Researcher: The target is a pseudouridine synthase from Gammaproteobacteria: AGQEMSKTYHAIVRGWREEAGELDYALKVELDKIADKFASQEKEAQDAITLYKPLAKVEVPYSTGKFPTTRYGLMELKPKTGRKHQLRRHMAHLRHPIVGDTTHGDGKHNKLFREEFDAPRLLLHASELRFVHPYTQQEVVIRA
The starting minibinder is: MKFRMYFFDNEDLEELAAAAYKSGDPKLAVEVLIAVFMYLTGERVEYKKKFLKDNPEIRRVFERILRRRR

Modelled complex:
Amino acid sequence: AGQEMSKTYHAIVRGWREEAGELDYALKVELDKIADKFASQEKEAQDAITLYKPLAKVEVPYSTGKFPTTRYGLMELKPKTGRKHQLRRHMAHLRHPIVGDTTHGDGKHNKLFREEFDAPRLLLHASELRFVHPYTQQEVVIRA
Amino acid sequence: MKFRMYFFDNEDLEELAAAAYKSGDPKLAVEVLIAVFMYLTGERVEYKKKFLKDNPEIRRVFERILRRRR
């Protein structure tokens, strides 16, 4: 389309960052289980860019193994591309997996949230969509 | 240690952190984090009925924040 959209998500992640940043890290196409031998030669990563901004940090005295405390962050995430599972994969790449992610996350953190905080789900959700209406030229904001 | 909690550049949300610190309960800090996530993503924080009932100072802060936003 000729109009750029701005999408905003929020997530609770393991660990935290104290400064906003941009992750520009290409992601390989993930193959479905119907992949054949040709697909096993996948070599192409596609551009993927995510802006992140820390909104909160929390450190609590719950041990999950090696360390006596656990850190969590609340993040504002703005993907600039739309690759499959991009936010989950990018946050895991930064070593801040999203709580509740059974593929890229940490099972100990997921178990803690499920059992102690009644949060048995992926803590990633869209919160806002912004675009310029093509006919009125006014910004449209849709909030969840 | 009890816990550490901080909301970057948001005085309204920092009131929630202050309430959590007053309690001294690390479980409350995580519950506040989840509740703020729900607020930011448009889920109804009221679904955490027991949490809000047990923590009226936090409930009042959320009610004030929600009133401003509509």

Modeller: All structures and binding outcomes here are computed predictions, and none is a measurement.

Researcher: Binder R4, on the first strand, forms a backbone hydrogen bond and a salt bridge with target E59, near the like-charged target R71. What does R4A do?

Modeller: The change is predicted to be tolerated, and the starting design remains the running best. Alanine keeps the backbone bond. The salt bridge may matter little, or its loss may be offset by relief from repulsion.

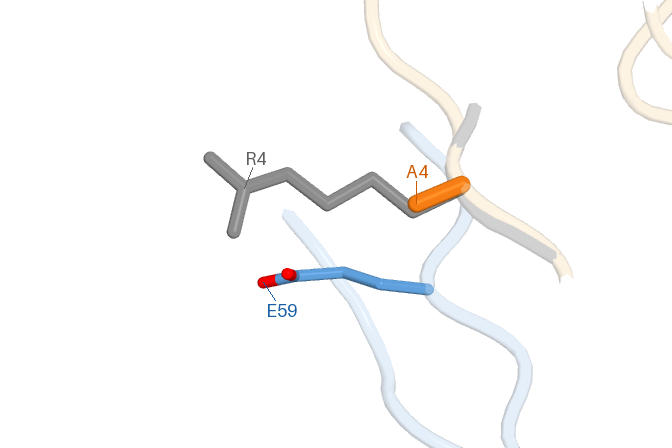
R4A beside target E59, with the old side chain gray, the new one orange and the target blue. Only one of the repeated predictions is pictured each time, with dashes for its possible hydrogen bonds; only those that persist from model to model count as bonds in the text.

Researcher: What about I34L/T41F/G42R/E43K? On the binder's second helix, I34 contacts target F113 and F117, and T41 contacts target H125. In the following loop, G42 grazes target A144 and E43 pairs with target R121.

Modeller: Predicted affinity decreases. Binder L34 adds target I12 and A119, and F41 reaches target A144, but K43 gives up the salt bridge and lies against target R143. Extra positive charge near target arginines could be the cost, though no change is isolated.

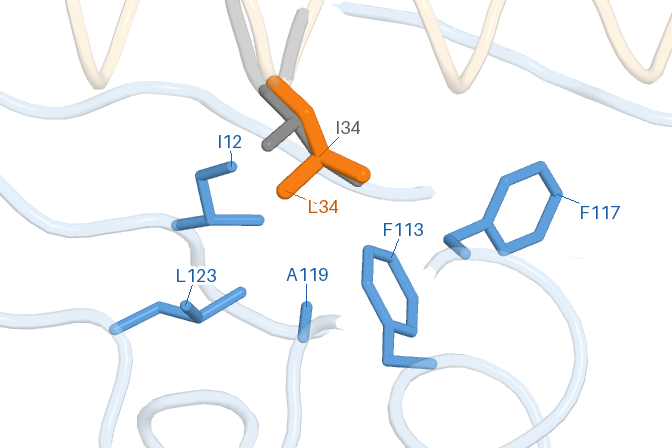
I34L among target I12, F113, F117, A119 and L123.

Researcher: And F7Y/E31D/L33F/F37L? Binder F7 rests on target A56, E31 on target F117, and L33 on target I12 and V58. Binder F37 sits in a pocket of target H10, A11, I12, L74, L123, L124 and H125.

Modeller: This candidate is predicted to weaken binding greatly. Binder F33 spreads onto target A56, K57 and L74, among others, while L37 loses target L124, and both D31 and I34 draw back from target F117. Shifting bulk from position 37 to 33 may unseat the helix despite the added contacts.

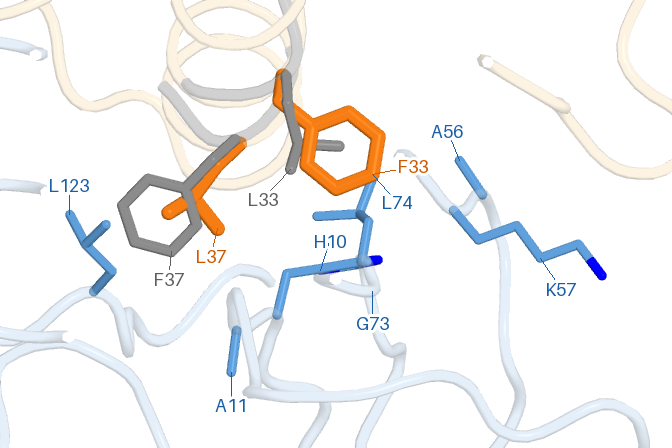
F37L and L33F with target H10, A11, A56, K57, L74 and L123.

Researcher: How does R4H/Y6H/F7Y/V30R fare? Binder R4, Y6 and F7 run along target E59, K57 and A56, and V30 nestles against target V60, F113 and F117.

Modeller: It is predicted to be severely damaging, and the binder has no reliable placement. A long, charged arginine in valine's hydrophobic niche is a plausible cause, but the strand changes could contribute.

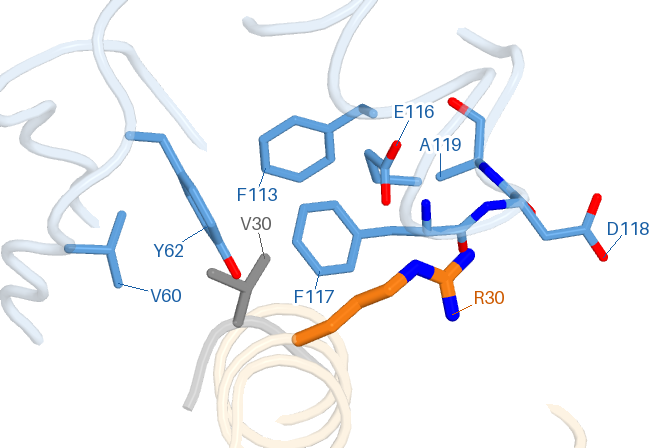
V30R laid onto the earlier design's pose, near target V60, F113, E116 and F117.

Researcher: What if only binder F37, in the pocket by target I12 and L123, changes, as F37M?

Modeller: That is predicted to diminish binding. Methionine keeps most of the pocket contacts but misses target L124. Elsewhere, binder E31 and I34 lose target F117, and the E43 salt bridge disappears. A flexible chain probably fills this pocket less well than a broad, rigid ring.

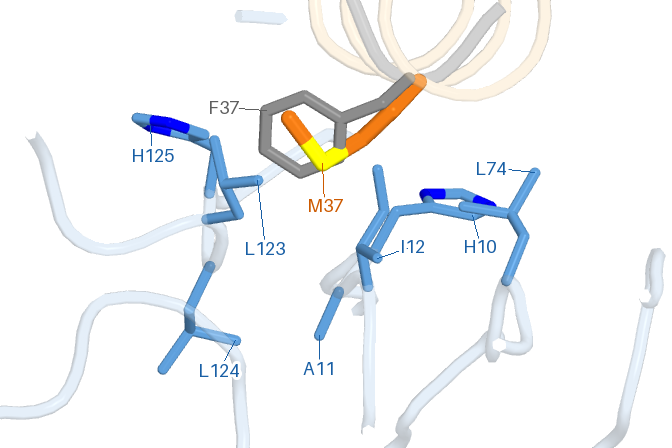
F37M among target H10, I12, L74, L123, L124 and H125.

Researcher: Take M1I/F3L/E31D/T41A. In the binder's opening loop, M1 touches target T69 and F3 target V60. On the helix, E31 touches target F117 and T41 target H125.

Modeller: Predicted affinity decreases sharply. Binder I1 moves to target P61 and A41 retains target H125, but L3 only brushes the target and D31 loses steady contact. Several small packing losses may add up.

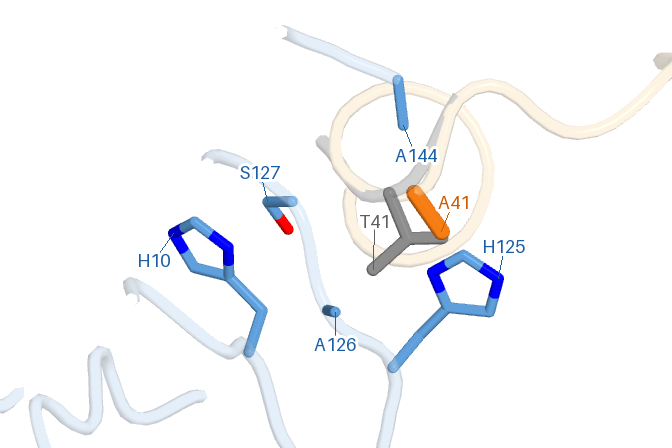
T41A near target H10, H125, A126, S127 and A144.

Researcher: Binder Y47 lies in a loop and has no steady contact with the target. What happens with Y47E?

Modeller: It is predicted to strengthen binding, and this candidate becomes the running best. Glutamate makes no steady contact either, so the contacts don't explain the gain. An effect on the binder's own fold or overall charge is possible.

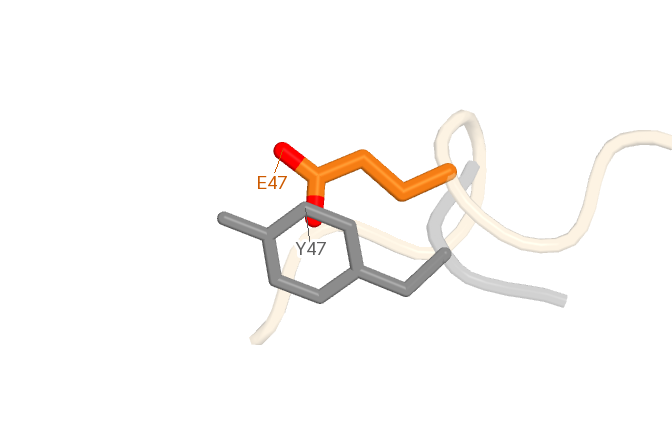
Y47E, with no target residue close enough to be drawn.

Researcher: With E47 in place, what about R4Y/M5W/K27M/I34G? Binder R4 pairs with target E59, and M5 lies on target V58. Binder K27 hydrogen-bonds to the backbone of target Y62 and, like I34, touches target F117; I34 also meets target F113.

Modeller: Predicted affinity decreases drastically, and the binding arrangement becomes uncertain. Glycine removes a hydrophobic side chain and tends to destabilize helices, while tryptophan could crowd the strand. Either might be responsible.

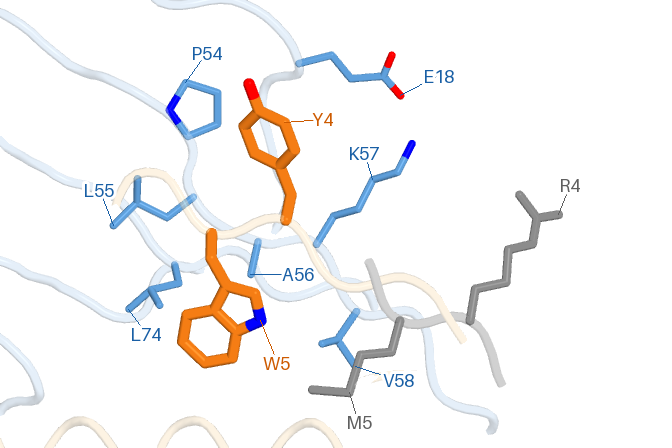
R4Y and M5W laid onto the earlier design's pose, near target A56, K57, V58 and L74.

Researcher: Binder Y6 lies against target K57 and shares a backbone hydrogen bond with it. How does Y6H compare?

Modeller: Predicted affinity is essentially unchanged, so the running best keeps tyrosine. Histidine preserves both interactions. Strand pairing uses the main chain, and the smaller ring apparently covers the lysine well enough.

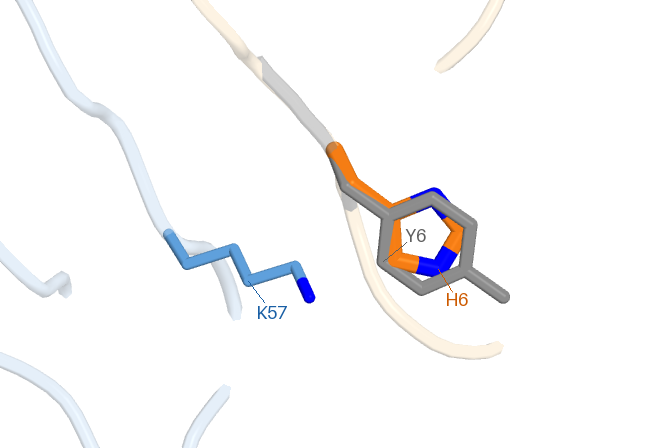
Y6H beside target K57.

Researcher: Just past that strand, binder F8 contacts target E18, P54, L55, A56 and K57, with a backbone hydrogen bond to L55. What does F8D do?

Modeller: The change is predicted to weaken binding. Aspartate keeps the backbone bond but packs only against target L55. Losing the ring's broad coverage is the likely reason, and a negative charge near target E18 may add to it.

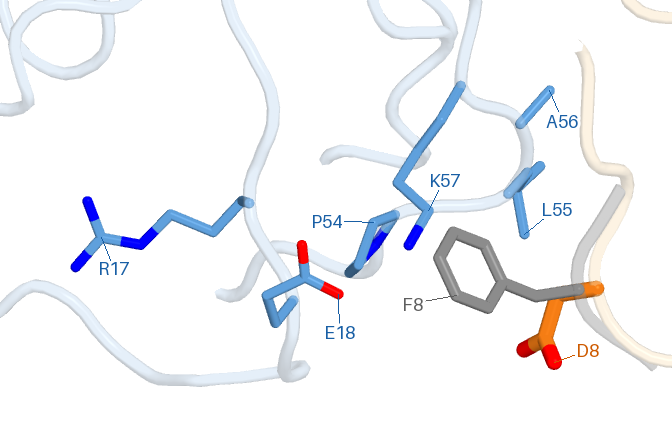
F8D with target E18, P54, L55, A56 and K57.

Researcher: And K2N, where the binder's lysine only skims target P61?

Modeller: It is predicted to be neutral and isn't carried forward. Asparagine lightly brushes target V60 and P61, suggesting that this peripheral side chain contributes little.

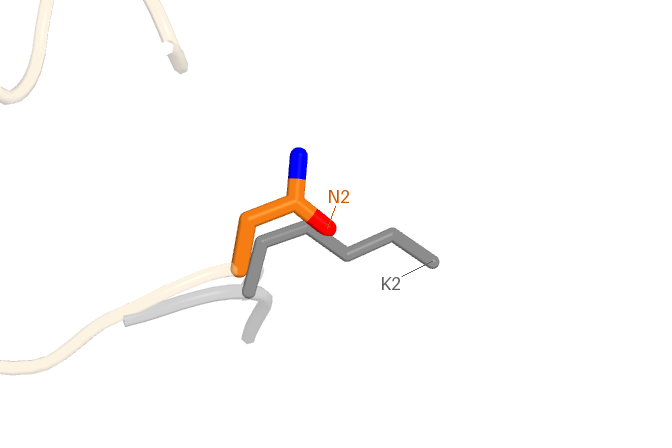
K2N, with no target residue near enough to be shown.

Researcher: Consider M5L/F37W/L40Y/E43H. Binder M5 rests on target V58, F37 occupies the pocket, L40 touches target H10, and E43 forms the salt bridge with target R121.

Modeller: This candidate is predicted to boost binding and becomes the running best, retaining E47. Binder W37 keeps the pocket contacts, adds target R121 and hydrogen-bonds to the backbone at target H10 and L123. Binder Y40 extends to target L55 and L74, H43 hydrogen-bonds to target R121 and touches H125, and L5 stays on target V58. Fuller packing with added polar contacts probably helps, but this candidate alone can't apportion credit.

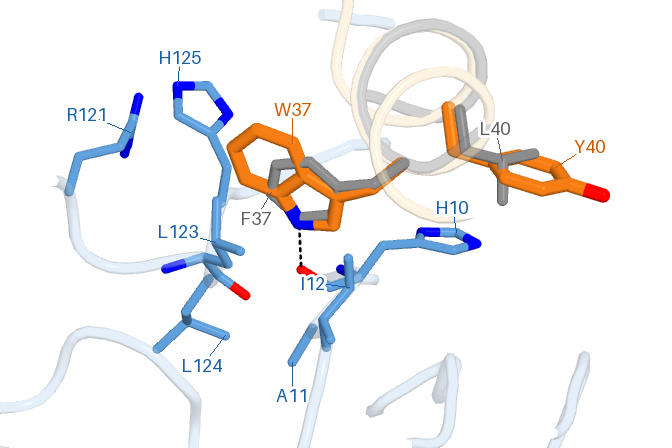
F37W and L40Y with target H10, I12, R121, L123 and H125.

Researcher: Binder W37 now both packs in the pocket and bonds to its backbone. What does the reversion W37F do?

Modeller: Predicted affinity decreases, so tryptophan stays. Phenylalanine loses the backbone hydrogen bonds and the contacts with target R121 and H125, and binder H43 loses its bond to target R121. This isolates a contribution from W37, probably through its larger ring and its NH donor, which phenylalanine, methionine and leucine side chains lack.

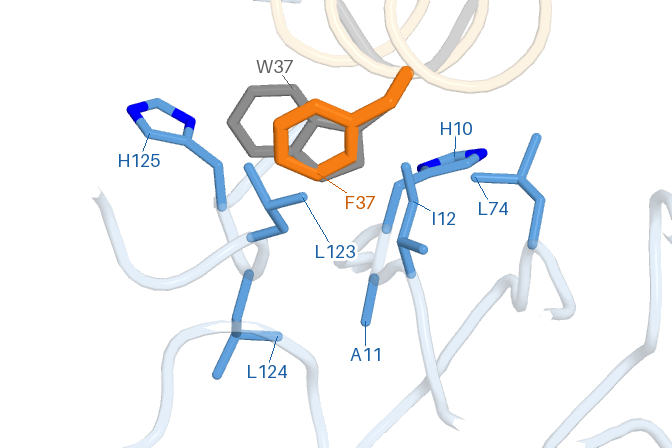
W37F among target H10, I12, L74, L123, L124 and H125.

Researcher: What about R4W/F8L/K27Y/R69M? Binder R4 contacts target W16 and E59, F8 covers the patch around target L55, and K27 touches target F117. Binder R69, on the fourth helix, sits near the like-charged target R143.

Modeller: The combination is predicted to be highly damaging, leaving no trustworthy pose to inspect. Losing the F8 ring would fit the F8D result, but the bulky aromatics at binder positions 4 and 27 may also interfere.

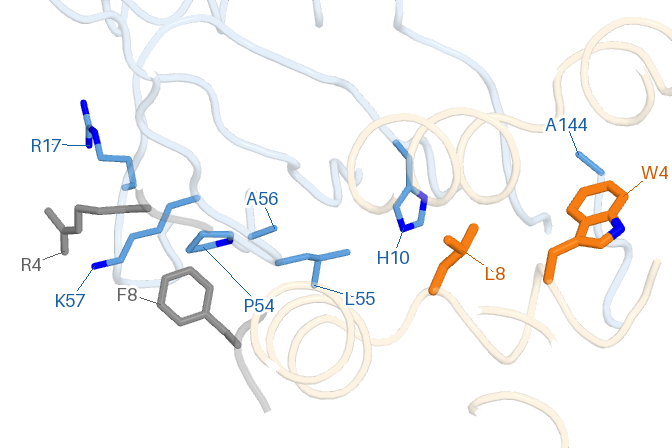
F8L and R4W laid onto the earlier design's pose, near target R17, P54, L55, A56 and K57.

Researcher: How about Y6H/A29L/W37F/P56A? Binder Y6 pairs with target K57, A29 grazes target V58 and V60, W37 fills the pocket, and P56 has no stable target contact.

Modeller: It is predicted to diminish binding. Binder H6 keeps its contacts, L29 settles on target V58 and A56 stays off the interface, while F37 again lacks the hydrogen bonds. Since Y6H alone is predicted to be tolerated and W37F alone damaging, losing tryptophan is the likeliest cause.

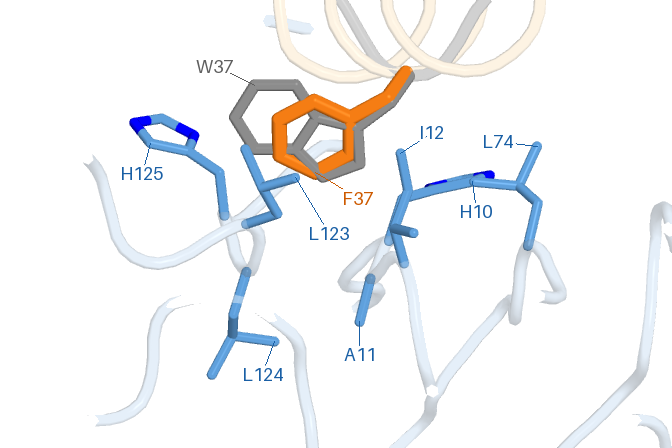
W37F with target H10, A11, I12, L74, L123 and H125.

Researcher: And R4Y/Y6F/K27E/V30A? Binder R4 and Y6 pair with target E59 and K57, K27 touches target F117, and V30 sits against target V60, F113 and F117.

Modeller: Predicted affinity decreases steeply. The strand keeps its backbone bonds, though Y4 forms no salt bridge. Binder E27 hardly reaches the target, A30 retains only target F117, and F3 and P26 both lose target V60. Loosened packing around target V60 may be the main cost, though no change is tested alone.

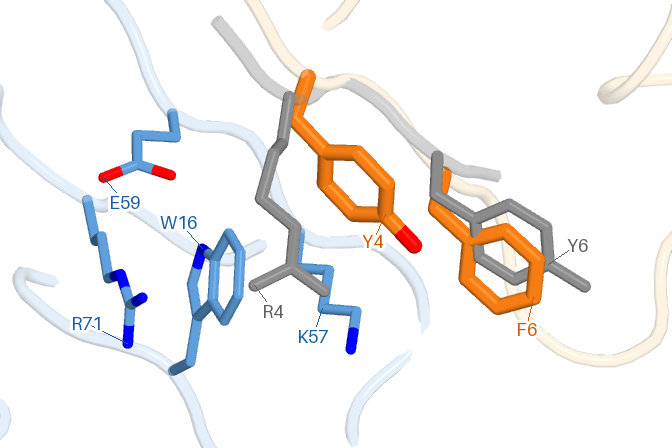
R4Y and Y6F with target W16, K57, E59 and R71.

Researcher: Which design is best overall, and what does this target want from a binder?

Modeller: The best predicted design carries M5L/F37W/L40Y/E43H/Y47E: MKFRLYFFDNEDLEELAAAAYKSGDPKLAVEVLIAVWMYYTGHRVEEKKKFLKDNPEIRRVFERILRRRR

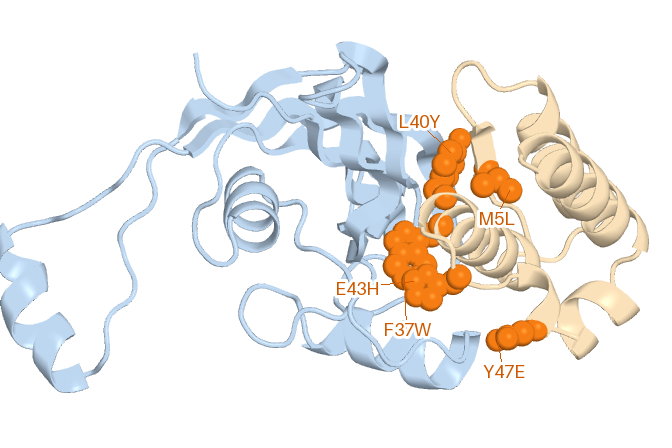
The final complex, with the target pale blue, the binder pale orange and side chains that differ from the start as orange spheres.

Modeller: The predictions favor a strand and a helix working together. Binder positions 4 to 8 pair with the target backbone from L55 to E59. Position 4 tolerates alanine and position 6 histidine, whereas position 8 does better with an aromatic ring than with aspartate.

On the helix, the clearest preference is tryptophan at binder position 37, filling the pocket by target I12 and L123 and hydrogen-bonding to its backbone. Medium-sized hydrophobic residues at binder positions 30, 33 and 34 appear to suit target V60, I12, F113 and F117. L5, Y40 and H43 in the binder are supported only as part of a group, and E47 is favored without a contact to explain it.

The predictions argue against smaller side chains at binder positions 8 and 37. More tentatively, since these come from combined changes, they disfavor shrinking positions 30 or 34, placing a charge at 30, shortening E31, and adding positive charge near target R121 and R143.